Client: What is the target, and where does the binder sit?

Consultant: It is the [ribosomal protein bS18]-alanine N-acetyltransferase from Nitrospirota. The binder, a nanobody, is modelled across a helical surface and the neighbouring strands and loops. All structures and effects here come from computation, not experiment.

Client: Here is the target sequence: MEGLIIRELLEYDLPEVVGIENISFTTPWSEILFFNEIYKQRSIARVALIDKRVIGYICANYVADEGHILNLAVHPDFRRKGIAKILVENILEELKETDCRFLYLEVRASNNAARELYEGFGFSVVGTRKKYYNKPEEDAVVMSLRLDSGMLRI

And the starting nanobody: ELQLVESGGGLVQAGGSLTVSCAASGSIADIDWMGWSRQAPGKERELVAEITSIGYTSYADTVKGRFTISRDNAKNTLYLQMNSLKPEDTAMYYCAALDLYLGMARGPQYWGQGTQVTVSG

Structure prediction before any mutation:
Amino acid sequence: MEGLIIRELLEYDLPEVVGIENISFTTPWSEILFFNEIYKQRSIARVALIDKRVIGYICANYVADEGHILNLAVHPDFRRKGIAKILVENILEELKETDCRFLYLEVRASNNAARELYEGFGFSVVGTRKKYYNKPEEDAVVMSLRLDSGMLRI
Amino acid sequence: ELQLVESGGGLVQAGGSLTVSCAASGSIADIDWMGWSRQAPGKERELVAEITSIGYTSYADTVKGRFTISRDNAKNTLYLQMNSLKPEDTAMYYCAALDLYLGMARGPQYWGQGTQVTVSG
Repeated sequence: MEGLIIRELLEYDLPEVVGIENISFTTPWSEILFFNEIYKQRSIARVALIDKRVIGYICANYVADEGHILNLAVHPDFRRKGIAKILVENILEELKETDCRFLYLEVRASNNAARELYEGFGFSVVGTRKKYYNKPEEDAVVMSLRLDSGMLRI
Repeated sequence: ELQLVESGGGLVQAGGSLTVSCAASGSIADIDWMGWSRQAPGKERELVAEITSIGYTSYADTVKGRFTISRDNAKNTLYLQMNSLKPEDTAMYYCAALDLYLGMARGPQYWGQGTQVTVSG
């Protein structure tokens, strides 16, 4: 995507981030949850921009050797252009600089597009969480990726 | 599994004050988000106050300046101090929590059973 920039999510991005969150999810994060992730230790928050406009974001965190992708969205007008993939790649590269060895996430059981995206990275289904999502009520599929293959540390 | 139990509700005169509490069955120190929601008869549940693990707070416009949320991690208890109460504050008040390390949830994972606050006058 020409003109695409990936950088840290900052406080001044929050109006646009919350705007995308509200149109993307039936149970959106509140603004203060994004504030918490910006300043929380061992948290990674990134935005995708085109022409200084926020068009997507990803939030992840990690504790010890386990990480979680907590939130991922792309503005509806910019979907199916590989932006979600680039955001996930950015998180994976950052996590290689940590002791994280496993990365987890949840998706709605019906969200085939997200499941295919994550499967393309090598995530596999490791479980379900019954009635995890609301509006509508739906099971989550839990997916996991092992991070410790393929890279030497000096 | 975290259990939340609210207490401290009751009948209070308009203009009065009340503190409601939420006792947790386990540690709240690392719970990423906690909040108070309320539900009046025939209405949807609404978030009135929220607090994060690192101390950020937010309030609904209808309670801003009158309500204060706080948490005591040593006692595993969440508080809502309600001042200058109005009849429209009458509702069942619910405590809620979200732990991001139990997986990404699109809403609070834990809810209490509620405590009734009734404001007369």

Numbering is sequential along each chain, with no antibody scheme. In the binder's CDR2, E50 hydrogen-bonds to target S30 and rests against I32. Would E to F at position 50 be worth keeping?

Consultant: No, predicted binding declines sharply, so E50 stays. The variant has no reliable placement, and its contacts are unknown. A bulky ring probably fits poorly here, and it cannot replace the hydrogen bond.

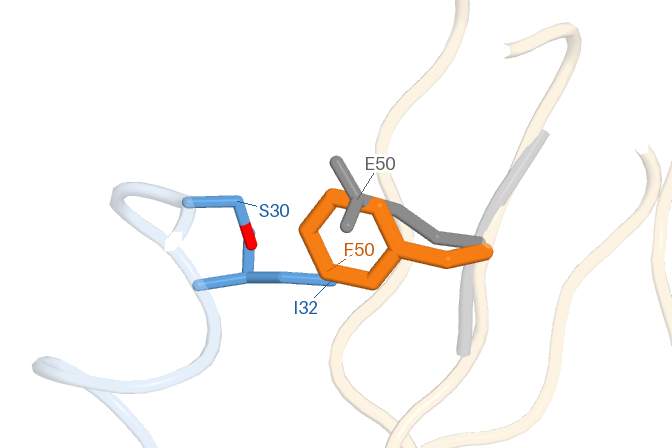
E to F at position 50, overlaid on the earlier pose near target S30 and I32, with the old side chain gray, the new one orange and target residues blue. Each close-up shows one of several predicted models, with close polar atoms joined by dashes; the text counts only contacts that most of the models share.

Client: Binder W33 touches target L33, and binder Y101 lies against target N61, Y62 and V63. Will the target be bound less tightly after W to I at position 33 plus Y to F at position 101?

Consultant: Yes, less tightly in the prediction, so neither is kept. I33 only grazes target S30 and I32. F101 meets target N61, V63, E66 and H68, with a backbone hydrogen bond to H68, while binder I54 loses its backbone bond to target N36. Removing the large tryptophan may be responsible, but the substitutions cannot be separated.

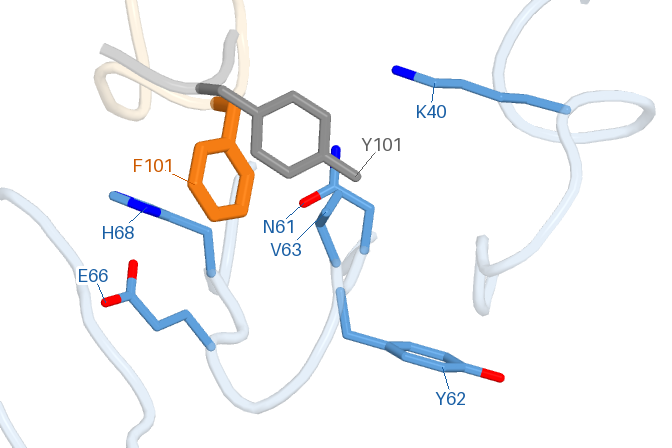
Y to F at position 101, near target N61, Y62, V63, E66 and H68.

Client: Binder T52, in CDR2, contacts target I32 and N36, hydrogen-bonding to the latter. Does T to V at position 52 cost us anything?

Consultant: No, it gains predicted binding and becomes the best design so far. V52 keeps those neighbours without the hydrogen bond, and binder Y56 trades target Y39 for I32. Valine replaces threonine's hydroxyl with a methyl, which likely suits the nonpolar I32.

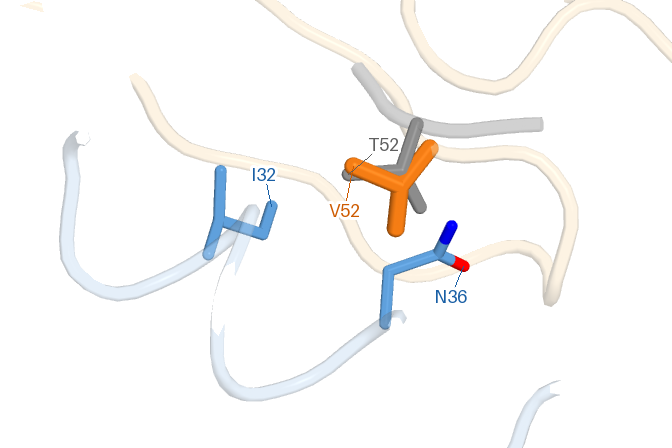
T to V at position 52, beside target I32 and N36.

Client: Binder S58 just brushes target I32, and Y101 still meets target N61, Y62 and V63. With S to N at position 58 and Y to H at position 101, does the variant hold on as well?

Consultant: Yes, about as well by prediction, so the best design so far stands. N58 also only brushes I32, H101 retains just V63, and binder W33 leaves target L33. Tyrosine's broader contact may be dispensable.

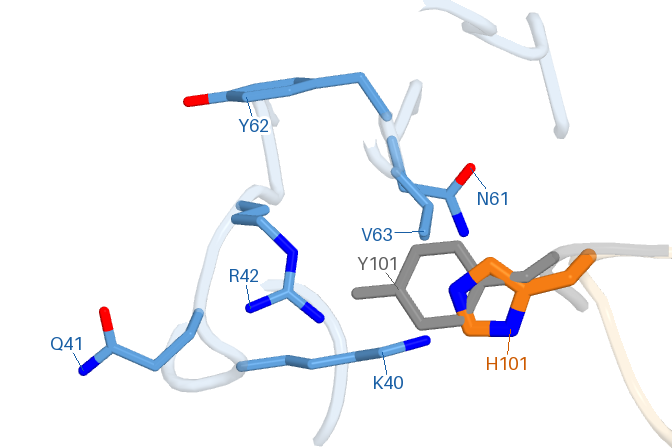
Y to H at position 101, near target K40, N61, Y62 and V63.

Client: Binder S53, in CDR2, hydrogen-bonds to target N36. Would S to L at position 53 tighten or loosen the grip?

Consultant: It is predicted to tighten it, and L53 is carried forward with V52. L53 bonds to N36 through its backbone. Binder D32 gains a hydrogen bond to N36 too, V52 reaches target L33 and S58 settles against target I32, though binder L102 loses its backbone bond to target R129. The leucine side chain makes no evident contact, so it may help by repositioning the loop.

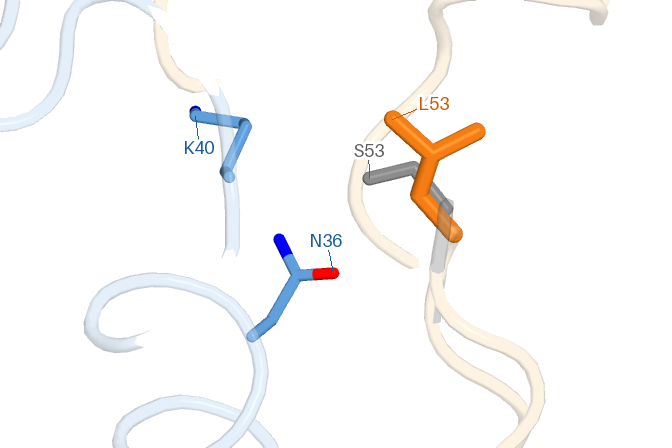
S to L at position 53, beside target N36 and K40.

Client: In CDR3, binder R106 forms a salt bridge with target E21, lies against F25, Y132 and Y133, and hydrogen-bonds with T27, N71 and Y132. Would R to H at position 106 be worth adopting?

Consultant: No, computed binding declines. H106 keeps contact with target F25 and Y133, but the salt bridge and hydrogen bonds disappear. Histidine is shorter and mostly uncharged, so it probably cannot serve arginine's polar partners.

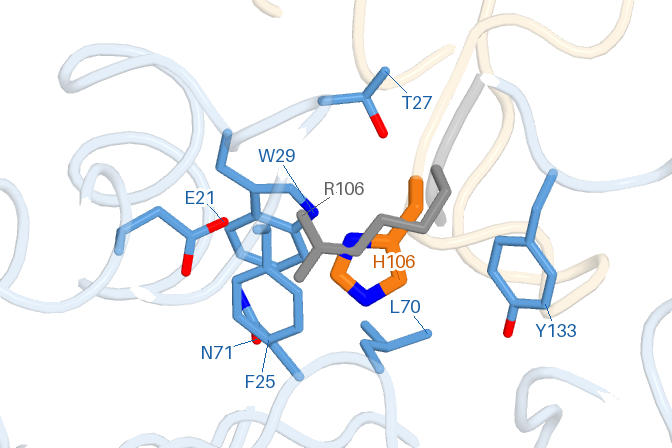
R to H at position 106, among target E21, F25, T27, N71 and Y133.

Client: Binder Y101 now touches target K40, N61 and V63, and its backbone bonds to H68. Will binding be less tight after Y to P at position 101?

Consultant: Yes, it is expected to be less tight. P101 only skims target K40, N61 and H68, and the contacts of binder M104 and A105 change. Proline restricts the backbone and lacks an amide hydrogen, so it may distort CDR3.

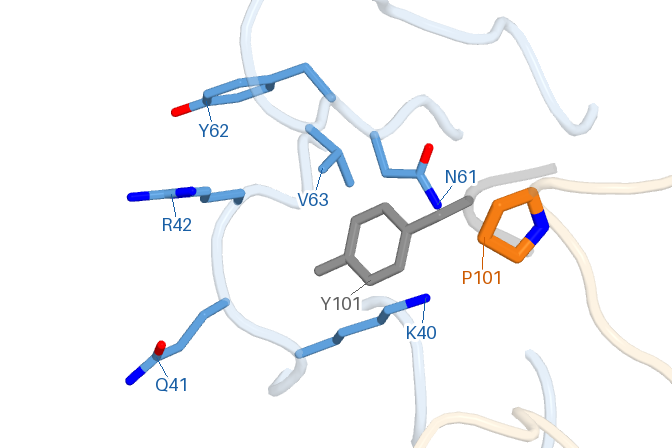
Y to P at position 101, near target K40, N61, Y62 and V63.

Client: Binder V52 sits against target I32, L33 and N36, and binder Y56 against target I32 and F35. Does V to Q at position 52 with Y to L at position 56 cost us any binding?

Consultant: Yes, a great deal is predicted to be lost, and no trustworthy arrangement of the complex emerges. A longer polar residue at 52 or the missing ring at 56 could spoil the fit to this largely nonpolar helical patch; the share of each is unknown.

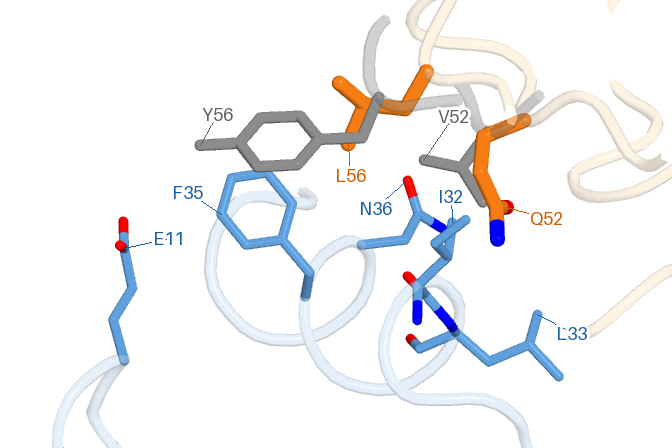
V to Q at position 52 and Y to L at position 56, with target I32, L33, F35 and N36.

Client: Return to binder R106, with its salt bridge to target E21 and its aromatic neighbours. Does a variant with R to Y at position 106 hold on as well as before?

Consultant: No, it is modelled to hold on less well. Y106 contacts target T27, Y132 and Y133 and hydrogen-bonds with T27, Y132 and N134, but the salt bridge is gone. Together with the histidine result, this suggests the site prefers a long, positively charged side chain to a ring.

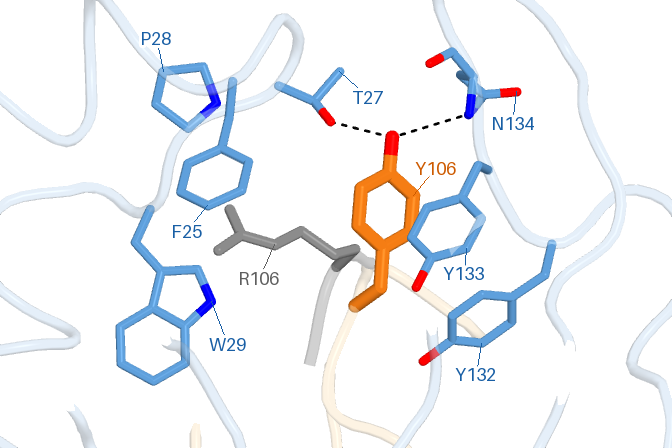
R to Y at position 106, among target F25, T27, Y132, Y133 and N134.

Client: With binder V52 against target I32, L33 and N36, would V to S at position 52 tighten or loosen the grip?

Consultant: Loosen it greatly, according to the prediction. S52 still meets I32 and N36 but loses L33, and binder S58 slips off target I32. Valine beats both threonine and serine here, which points to a need for compact nonpolar bulk.

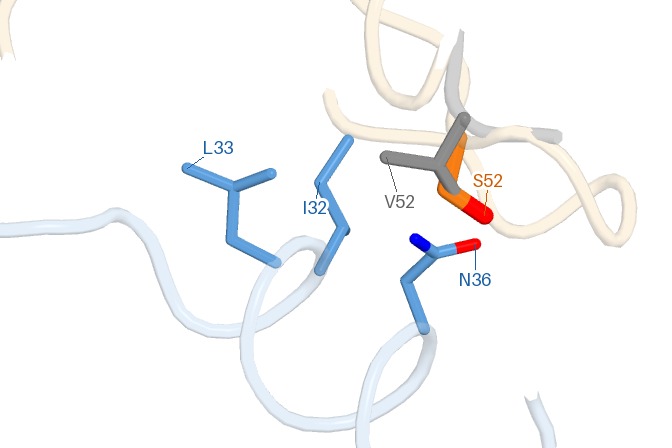
V to S at position 52, beside target I32, L33 and N36.

Client: In CDR3, binder L102 makes a backbone hydrogen bond to target H68. Binder M104 touches target R129 and Y132, with a backbone bond to Y132. Would L to F at position 102 plus M to G at position 104 be worth keeping?

Consultant: Yes, predicted binding improves, and both join V52 and L53 in the best design so far. The backbone of F102 bonds to target R129, and that of G104 to target E106. Binder Y101 loses its bond to target H68, and A105 its packing against target W29 and L70. Glycine's flexibility may let the loop reseat, but neither substitution can be credited alone.

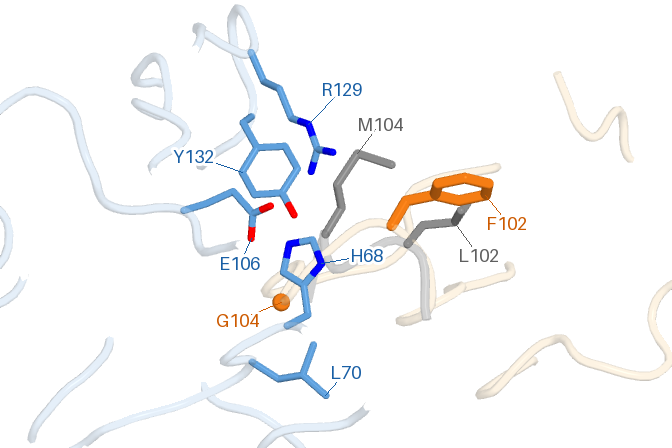
L to F at position 102 and M to G at position 104, near target H68, E106, R129 and Y132.

Client: In CDR1, binder D32 hydrogen-bonds to target N36 and forms a salt bridge with K40, but sits near the like-charged E37. Will the target be held less tightly after D to E at position 32?

Consultant: Yes, far less tightly in the model. E32 keeps the salt bridge and is no longer close to target E37, but loses the bond to N36. Since the charge is unchanged, aspartate's shorter reach is probably what matters.

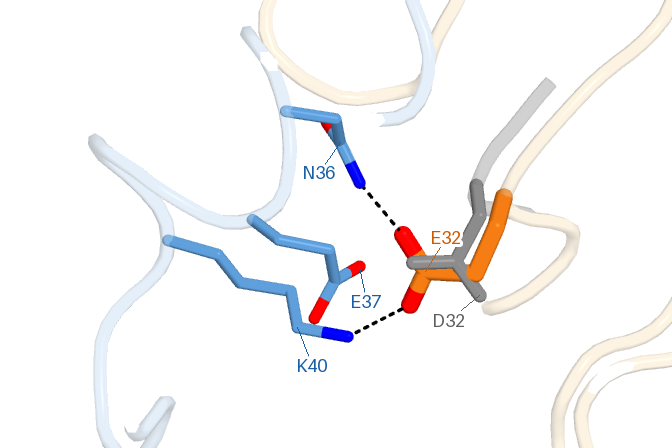
D to E at position 32, beside target N36, E37 and K40.

Client: Binder L100, in CDR3, nestles among target W29, L33, E37 and L70. Does L to I at position 100 cost anything?

Consultant: Yes, the predicted loss of binding is large. I100 retains W29 and L70 but misses L33 and E37, and binder G104 loses its bond to target E106. Isoleucine branches closer to the backbone, so it likely fills this space poorly despite being the same size.

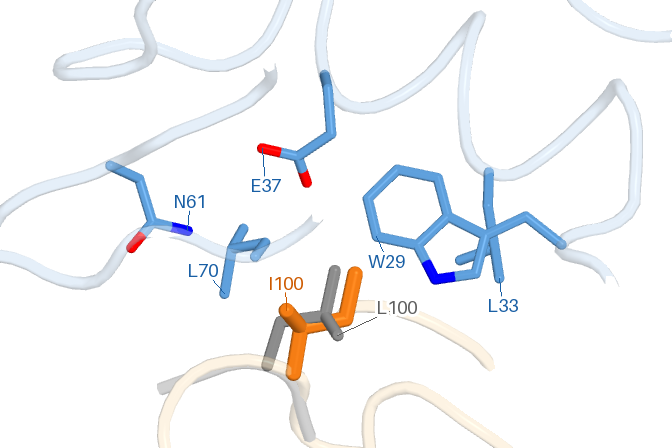
L to I at position 100, among target W29, L33, E37 and L70.

Client: Binder L100 therefore stays in that space, and F102 has its backbone bond to target R129. With L to T at position 100 and F to Y at position 102, does the variant hold on as well?

Consultant: No, it is expected to hold on much less well. T100 hydrogen-bonds to target N61 but keeps only L70 of its old neighbours. The backbone of Y102 bonds to target R129 and Y132, while binder A105 and R106 lose bonds to target W29 and T27, respectively. Losing leucine is the likelier cause, given the isoleucine result, though Y102 could contribute.

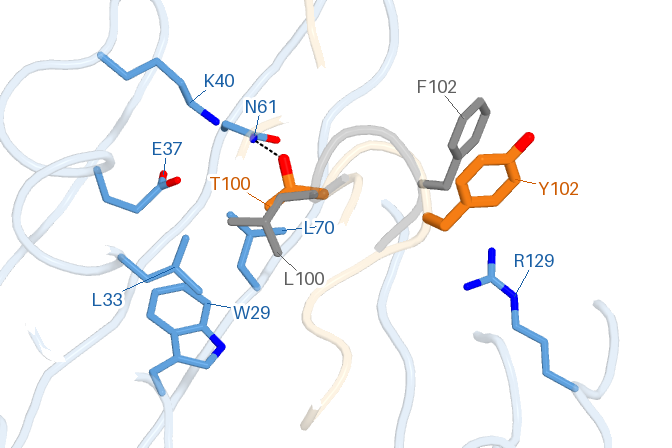
L to T at position 100 and F to Y at position 102, near target W29, L33, N61, L70 and R129.

Client: Binder F102 engages target R129 through its backbone. Would F to Q at position 102 tighten or loosen the grip?

Consultant: Likely neither; computed binding is about the same, and F102 stays. Q102 makes the same backbone bond, which suggests the ring adds little.

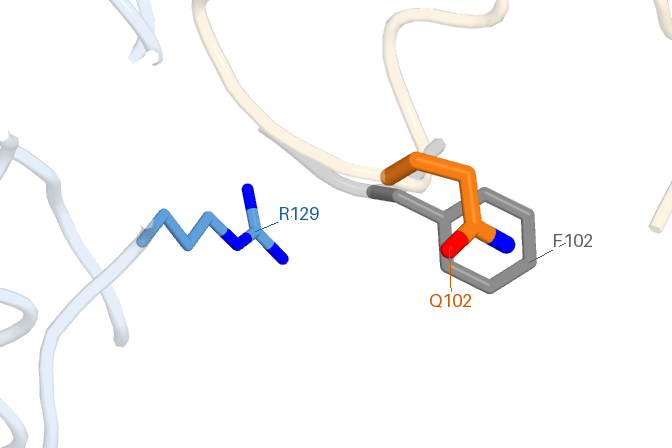
F to Q at position 102, beside target R129.

Client: Binder Y101 now rests only against target V63. Would Y to L at position 101 be worth adopting?

Consultant: Not especially; predicted binding barely changes, and Y101 stays. L101 also contacts V63, although binder V52 loses touch with target L33. An aliphatic side chain apparently covers V63 adequately.

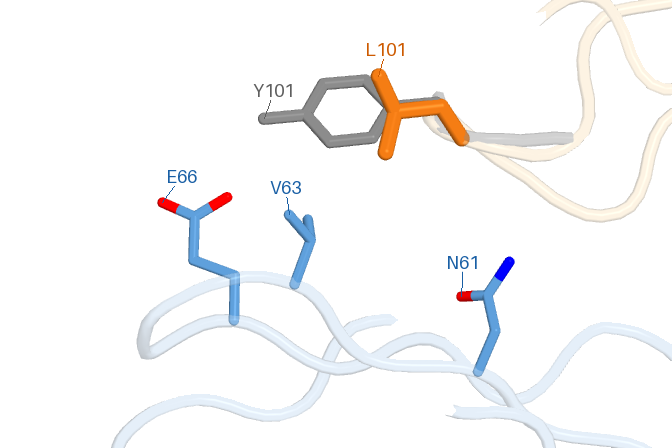
Y to L at position 101, near target N61, V63 and E66.

Client: Which design is best overall?

Consultant: The one with T to V at position 52, S to L at position 53, L to F at position 102 and M to G at position 104. It is predicted to bind far better than the starting nanobody, with a confidently modelled interface.

Its sequence: ELQLVESGGGLVQAGGSLTVSCAASGSIADIDWMGWSRQAPGKERELVAEIVLIGYTSYADTVKGRFTISRDNAKNTLYLQMNSLKPEDTAMYYCAALDLYFGGARGPQYWGQGTQVTVSG

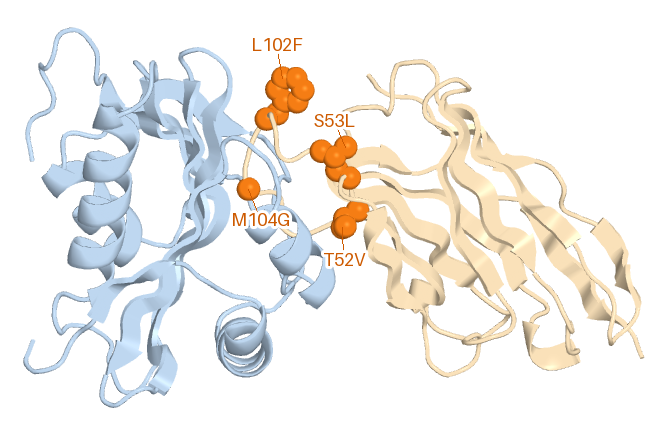
The final complex, with the target pale blue, the binder pale orange and side chains that differ from the start as orange spheres.

Client: What does this target want from a binder?

Consultant: Along the target helix bearing I32, L33 and N36, the predictions favor a compact nonpolar valine at binder position 52, leucine at 53, and a short aspartate at 32 that meets target N36 and K40. They also favor keeping binder E50, which bonds to target S30.

In CDR3, they favor leucine at 100 against target W29, L33 and L70, and arginine at 106 to pair with target E21. Binder F102 and G104 are favored together and bond through their backbones. There is some freedom nearby, as 102 tolerates glutamine and 101 tolerates leucine.

The predictions argue against phenylalanine at 50, polar residues at 52, proline at 101 and rings at 106. Even conservative substitutions at 32 and 100 are predicted to be very costly, so length and branching deserve as much care as charge and polarity.